The target is a bacterial DnaA N-terminal domain-containing protein.

Target sequence: MTTIDKRAPMASAPLKYREDGEVDWGNMWDSFCALALDGGPPHRGTMLEVPTIVETEDEAYQRVVAEICRGIGEVSGLSANAAEPGWVAIQCQDVAMARWLSEAIVEENVRARYQGTILCVPAGASYTVKGEIKNVITAVAKTSHYWNEHLANEIKQTVAVQAHLDAFGSRLRRWLGRGGKPKNRAPRTEH

Starting minibinder: SIEELMERLLQLMKEVLEEGGYEVDIEKLEDNSYIFTIRSPDGSAIPEEMLEIIEEEIEWFLENQ

Predicted structure:
């Protein structure tokens, strides 16, 4: 019988608060290195999906987006803002970072996608600070620290090439869709 | 490897262009160079803009390896 490591994951750490009552996301973990390397399996057992119905004027939704953006800034230093309804957009340093983080965050059971340098993560009005908000911010903290401090530069370069190929393929398909496909030539004047 | 990545680029180009209706052949030569041939099914000339897009990508790839 295989012994399973029963250490509590770093992602399950209790929230820490500042004197003003706000969550102290930037100091949530004593070591972001330990979080990235030894944080354990995803705290969530199921994928956190994008909400299907979002009312962007809902105050609860706006509070969730604001808190996710604040937490992302504190744990990663990246700028984050509201995007399409149900998404928060995170400005990554380059396309390779956006691509890699999007895949790594999905491995933490949080939905993610990227386009160019923009990485997107979900936000919903029903999210709670201890639940979904913490799940999103923890996933970003873990993966962005790993990208910055622990991922080998050779792997980063491979990811950059793959992202470039993805972008080229998309550009070529768009060009073909805009009339680049072969056509029958109209007959020339025969006279 | 660098060779593997170049082959992935050329195969991606071939697949996308064939989806677009072009005929594409790739031939690897003994000196590790490639011949990439694009033909229109009606025999018409290949659009210069398409050739520029492809040539720029190949140049980028070779310069960044």
């Amino acid at each position: 019988m295989t012994t399973i490591d029963k250490r509590a994951p770093m992602a399950s750490a209790p929230l820490k608060y500042r004197e003003d009552g706000e969550v102290d996301w930037g100091n949530m973990w004593d070591s972001f290195c330990a979080l990235a390397l030894d944080g354990g399996p995803p705290h969530r057992g199921t994928m956190l999906e994008v909400p299907t119905i979002v009312e962007t004027e809902d105050e609860a939704y706006q509070r969730v987006v604001a808190e996710i953006c604040r937490g992302i800034g504190e744990v990663s230093g990246l700028s984050a803002n509201a995007a399409e309804p149900g998404w928060v957009a995170i400005q990554c340093q380059d396309v390779a970072m956006a691509r890699w983080l999007s895949e790594a965050i999905v491995e933490e059971n949080v939905r993610a996608r990227y386009q160019g340098t923009i990485l997107c993560v979900p936000a919903g009005a029903s999210y709670t600070v201890k639940g979904e908000i913490k799940n999103v911010i923890t996933a970003v903290a873990k993966t962005s620290h790993y990208w910055n401090e622990h991922l080998a530069n050779e792997i980063k370069q491979t990811v950059a090439v793959q992202a470039h190929l993805d972008a080229f393929g998309s550009r070529l398909r768009r060009w073909l869709g805009r009339g680049g496909k072969p056509k029958n030539r109209a007959p020339r004047t025969e006279h | 490897s660098i060779e593997e990545l170049m082959e992935r680029l050329l195969q991606l180009m071939k697949e996308v262009l064939e989806e677009g209706g072009y005929e594409v052949d790739i031939e690897k030569l003994e000196d590790n160079s490639y011949i990439f041939t694009i033909r229109s099914p009606d025999g018409s000339a290949i659009p210069e803009e398409m050739l520029e897009i492809i040539e720029e990508e190949i140049e980028w790839f070779l310069e960044n390896q």

All structures and binding effects here are computed, not measured, and may be mistaken.

## Candidate 1: L9H and L12Y

What happens when L9H and L12Y replace two leucines in the binder's first helix, both touching the target's Leu165, with Leu9 also touching Phe168?

The pair is computed to be unfavorable, and the starting design remains the running best. No reliable pose emerges. Polar or bulky rings may fit this hydrophobic surface poorly, though the effects of the two mutations cannot be separated.

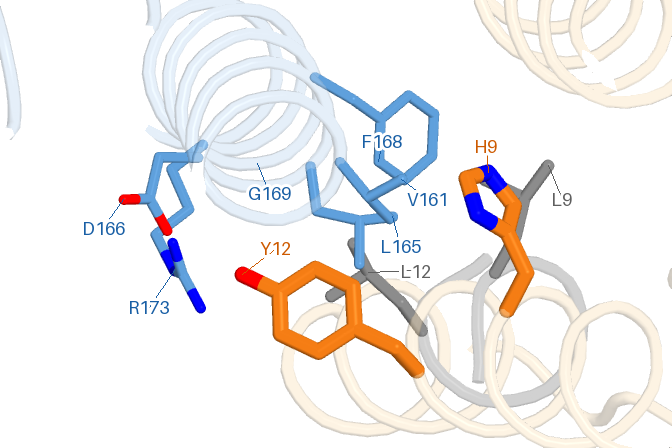
L9H and L12Y near the target's Leu165 and Phe168, with old side chains gray, new ones orange and target residues blue. Dashes in these pictures mark polar contacts in a single prediction; the text follows the consensus of the predictions, so the two can differ.

## Candidate 2: L17V and Y22H

The binder's Leu17 rests on the target's Leu172, while its loop residue Tyr22 touches Leu176 and Pro182 and hydrogen-bonds to the Gly180 backbone. How do L17V and Y22H fare together?

This candidate is inferior by the score and is dropped. Its placement on the target is uncertain. Both replacements are shorter, so either could fall short of its former partners.

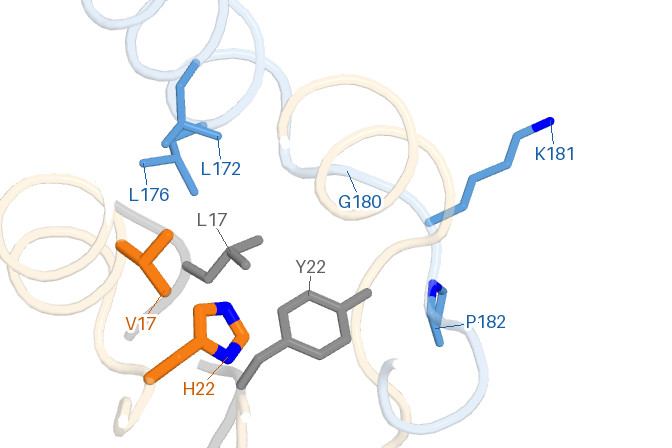
L17V and Y22H beside the target's Leu172, Leu176, Gly180 and Pro182.

## Candidate 3: M50L

Met50, in the binder's second helix, lies against the target's Trp175. Does M50L make a difference?

Leucine is superior by the score, and this candidate becomes the running best. Leu50 meets the same tryptophan, so the contacts alone do not explain the gain. A less flexible side chain that favors helices may settle against the ring at lower cost.

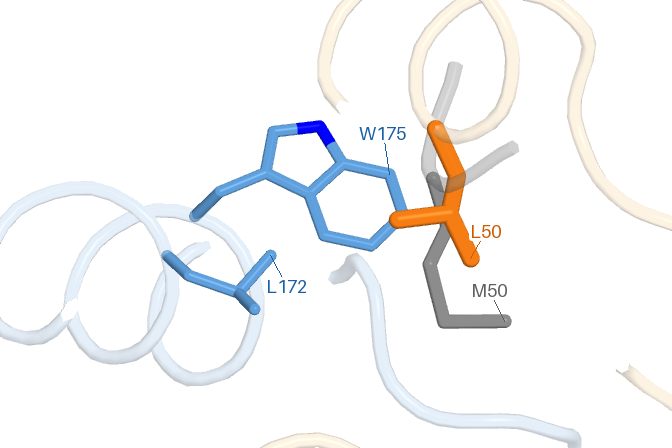
M50L with the target's Leu172 and Trp175.

## Candidate 4: L12G and I53M

What if L12G removes the binder side chain touching the target's Leu165, while I53M alters a second-helix residue touching Phe168 and Trp175?

The combination is computed to be favorable, and both mutations are carried forward. Gly12 only grazes Leu165, and Met53 lies against the target's Phe168, Arg171 and Leu172. As the pose shifts, the binder's Leu5 gains the target's Gln157 and Thr158, and its Glu4 nears the like-charged Glu154. The binder's Val16 and Glu19 lose the target's Arg173, breaking a salt bridge, and its Tyr22 leaves Leu176. The helices may sit better in this arrangement, but neither mutation can be credited alone.

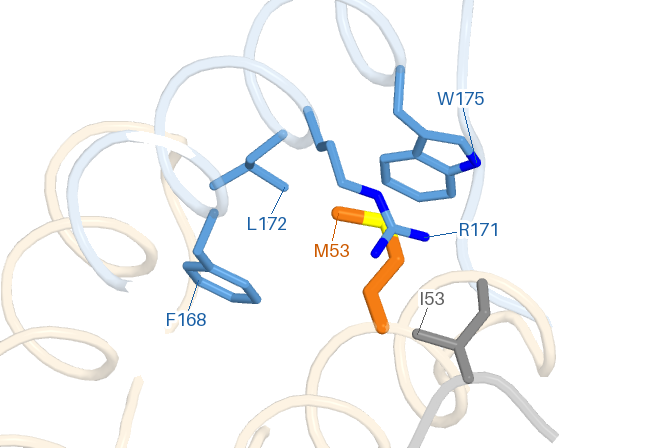
I53M among the target's Phe168, Arg171, Leu172 and Trp175.

## Candidate 5: E55K

Glu55, in the binder's second helix, just brushes the target's Thr189. Does reversing its charge with E55K matter?

The result is about level by the score, so Glu55 stays. Lys55 finds no lasting partner, the pose moves, and the binder's Ile46 loses the target's Pro187. This position is probably too peripheral for its charge to count.

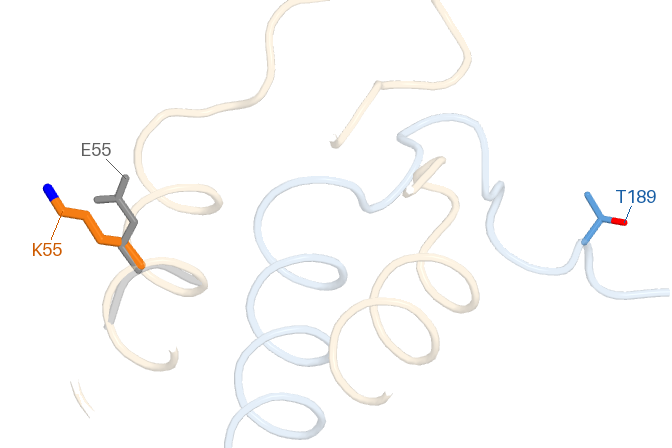
E55K near the target's Thr189.

## Candidate 6: P47Q

How does the binder respond to P47Q, which replaces a loop proline touching the target's Trp175, Lys181 and Pro182?

The mutation is computed to be neutral and is not kept. Gln47 retains only Trp175. In a shifted pose, the binder's Met53 also reaches that tryptophan, while its Ile46 leaves the target's Pro187. The rigid proline ring appears dispensable.

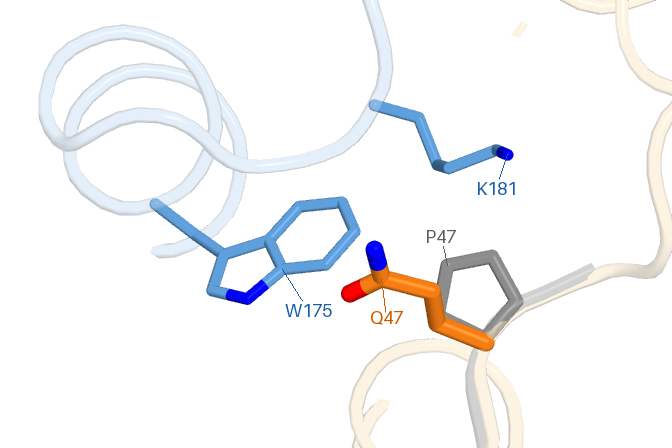
P47Q by the target's Trp175 and Lys181, with the old binder overlaid on the new pose.

## Candidate 7: V16L

Val16, in the binder's first helix, nestles against the target's Phe168, Gly169 and Leu172. What does the extra length of V16L do?

By the score it changes little, and valine remains. Leu16 keeps Phe168 and Gly169 but trades Leu172 for Leu165. One hydrophobic contact seems to stand in for another.

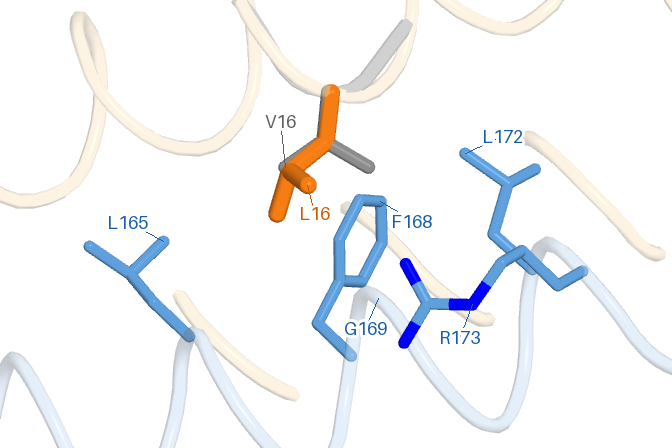
V16L facing the target's Leu165, Phe168, Gly169 and Leu172.

## Candidate 8: V16P and L51M

What comes of pairing V16P, at that same binder site, with L51M, at a second-helix leucine that skims the target's Thr189?

The pair is computed to be roughly neutral, and neither mutation is adopted. Pro16 touches the target's Phe168 and Leu172, and Met51 reaches Pro187. The binder's Glu49 loses its salt bridge to the target's Arg178. Proline usually strains a helix, but its nonpolar ring may cover enough of the patch, or the two mutations may offset each other.

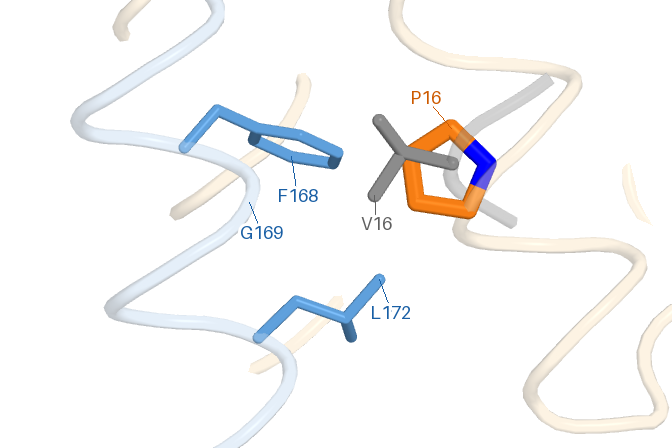
V16P against the target's Phe168, Gly169 and Leu172.

## Candidate 9: M53A

The binder's Met53 spans the target's Phe168, Arg171 and Leu172. What follows when M53A cuts it down to a methyl group?

This candidate is comparable by the score, and Met53 is retained. Ala53 touches only Phe168. The binder's Leu50 loses the target's Trp175, and its Glu4 moves away from the target's Glu154. Methionine's reach therefore seems unnecessary, hinting that the gain in candidate 4 owes something to Gly12 or to removing the branched isoleucine.

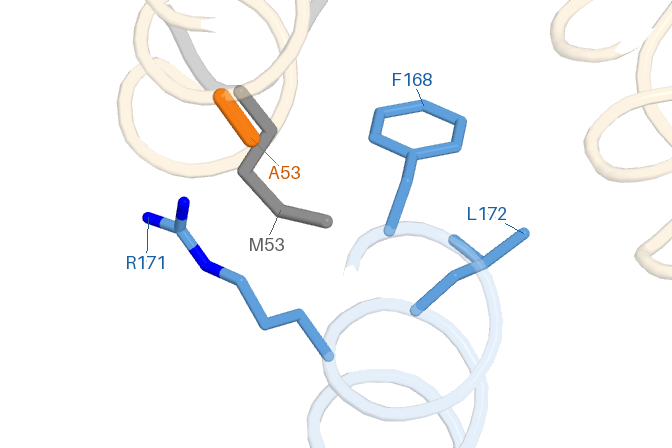
M53A with the target's Phe168, Arg171 and Leu172.

## Candidate 10: R8M

Arg8, in the binder's first helix, leans on the target's Thr158 and Val161. What is the effect of removing its charge with R8M?

R8M is computed to be favorable and joins the running best. Met8 keeps the same partners, and an uncharged chain plausibly suits their methyl groups better. The binder's Glu4 also leaves the target's Glu154, although that separation came without a net gain in candidate 9.

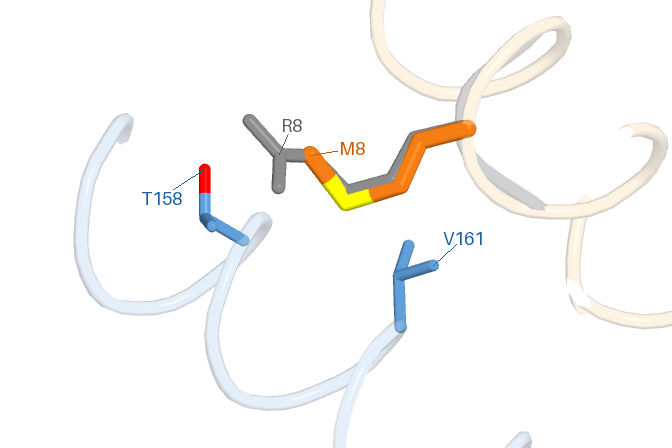
R8M beside the target's Thr158 and Val161.

## Candidate 11: W60E

Late in the binder's second helix, Trp60 covers the target's Ala160, Val161 and His164 and hydrogen-bonds to the histidine. How does W60E compare?

The two are about even by the score, and tryptophan stays. Glu60 scarcely reaches His164, but the binder's Glu57 and Phe61 now press against it, and its Met53 gains the target's Trp175. The binder's Leu5, Met8 and Val16 lose the target's Thr158, Val161 and Leu172, respectively. Neighbors may be compensating for the missing ring.

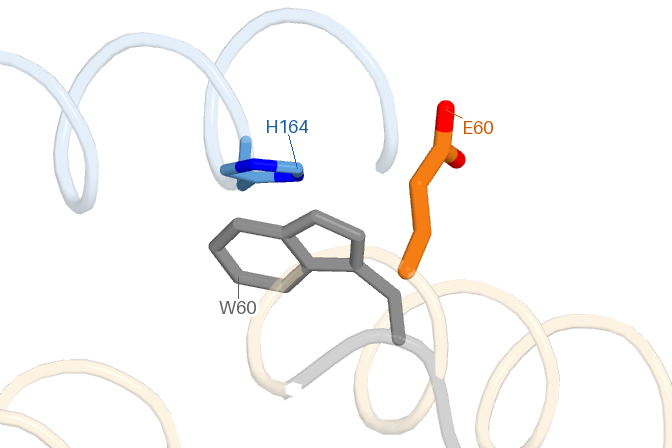
W60E near the target's His164, with the old binder overlaid on the new pose.

## Candidate 12: P47Q with Met8 present

In the running best, the binder's Pro47 now touches the target's Trp175 and Lys183. What does P47Q do in this setting?

It is again computed to be neutral, so proline remains. Gln47 holds Trp175 and hydrogen-bonds to the target's Lys181 backbone, while the binder's Glu4 returns toward the target's Glu154. The new bond may merely replace one that glutamine would make with water.

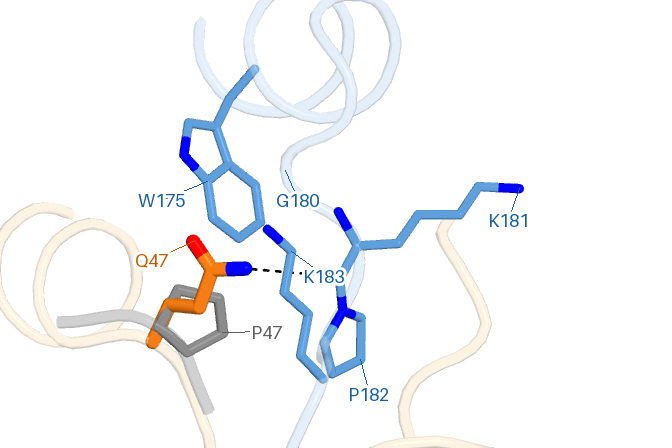
P47Q among the target's Trp175, Lys181, Pro182 and Lys183.

## Candidate 13: I38F

Ile38, on the binder's second strand, has only glancing contact with the target's Ala186 and Pro187. Does the aromatic ring of I38F alter anything?

There is little difference by the score, and the mutation is set aside. Phe38 makes no consistent target contact, and the binder's Tyr22 and Leu50 lose the target's Pro182 and Trp175, respectively. The added bulk probably points away from any useful surface.

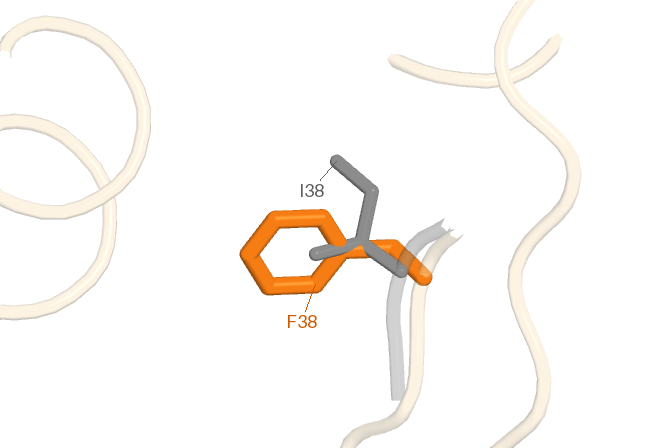
I38F, with the old binder overlaid on the new pose and no target residue near enough to show.

## Candidate 14: I35S

On the same binder strand, Ile35 lies along the target's Arg188. What if I35S puts a small polar group there?

The exchange is computed to be neutral, leaving Ile35 in place. Ser35 hydrogen-bonds to Arg188. Arginine offers both a nonpolar stem and a polar tip, so either kind of partner may serve.

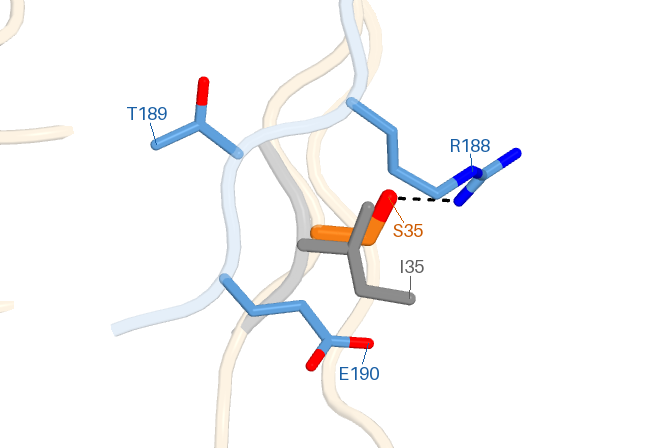
I35S next to the target's Arg188, Thr189 and Glu190.

## Candidate 15: L9Y

The binder's Leu9 now sits against the target's Val161 and Leu165. How does L9Y fare?

It is far inferior by the score, and leucine is kept. Tyr9 touches the same residues, but the binder's Leu5 loses the target's Thr158, and its Val16 and Leu17 both lose Leu172, even as its Met53 gains Trp175. The larger ring likely wedges the first helix away from the target. Candidate 1, with histidine here, is also consistent with a site that dislikes polar rings.

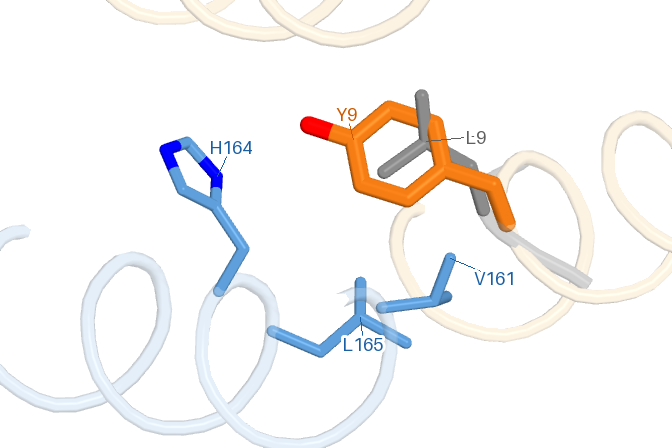
L9Y against the target's Val161, His164 and Leu165, with the old binder overlaid on the new pose.

## Candidate 16: E57N

Glu57, in the binder's second helix, hydrogen-bonds to the target's His164 and touches Phe168. What happens with the shorter, uncharged side chain of E57N?

This candidate is essentially tied by the score, and Glu57 stays. Asn57 makes only faint contact with either residue, which suggests that the hydrogen bond contributes little overall.

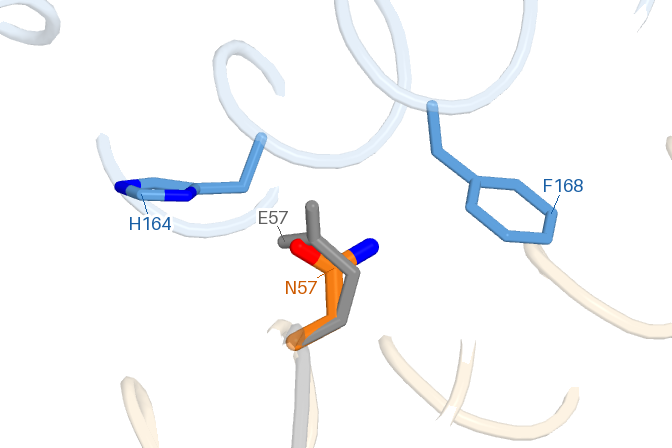
E57N near the target's His164 and Phe168.

## The resulting design

The best design overall is candidate 10, carrying R8M, L12G, M50L and I53M. It is far superior to the start by the score, and its interface is predicted with confidence.

Final minibinder: SIEELMEMLLQGMKEVLEEGGYEVDIEKLEDNSYIFTIRSPDGSAIPEELLEMIEEEIEWFLENQ

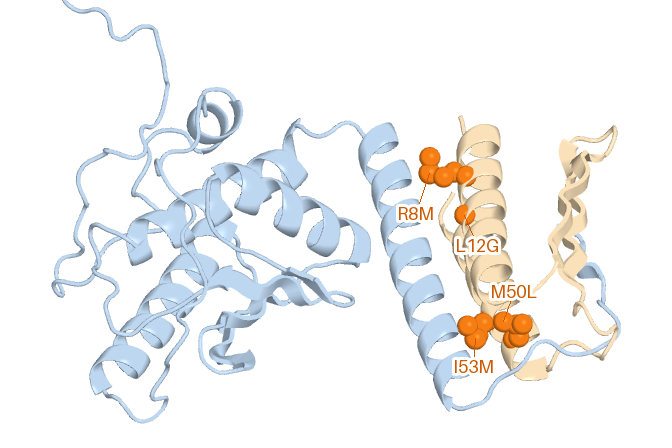
The whole final complex, with the target pale blue, the binder pale orange and side chains that differ from the start as orange spheres.

## What does this target want from a binder?

The predictions favor nonpolar coverage of the target's helical face formed by Val161, Leu165, Phe168, Leu172 and Trp175. The binder's Leu5, Met8, Leu9, Met13, Val16 and Leu17 supply it from one helix, and Leu50, Met53, Ile54, Trp60 and Phe61 from the other. Leucine is the preferred residue among those tried at binder position 9, while methionine is favored over arginine at 8 and leucine over methionine at 50. Glycine at 12 is favored together with methionine at 53, though alanine does about as well at 53.

The modelled complex also holds the target's tail through backbone hydrogen bonds, from the binder's Tyr34 and Phe36 to His191 and Thr189, and from its residues 44 to 46 to Asn184 and Arg185. The binder's Glu49 and Glu56 form salt bridges with the target's Arg178 and Arg171, though the value of these bonds and bridges is not tested in isolation.

Binder positions 16, 35, 38, 47, 55, 57 and 60 tolerate the replacements tried, and new hydrogen bonds at 35 and 47 bring no predicted gain. The predictions argue against shortening Leu17 and Tyr22 together and, most clearly, against a bulky polar ring at position 9.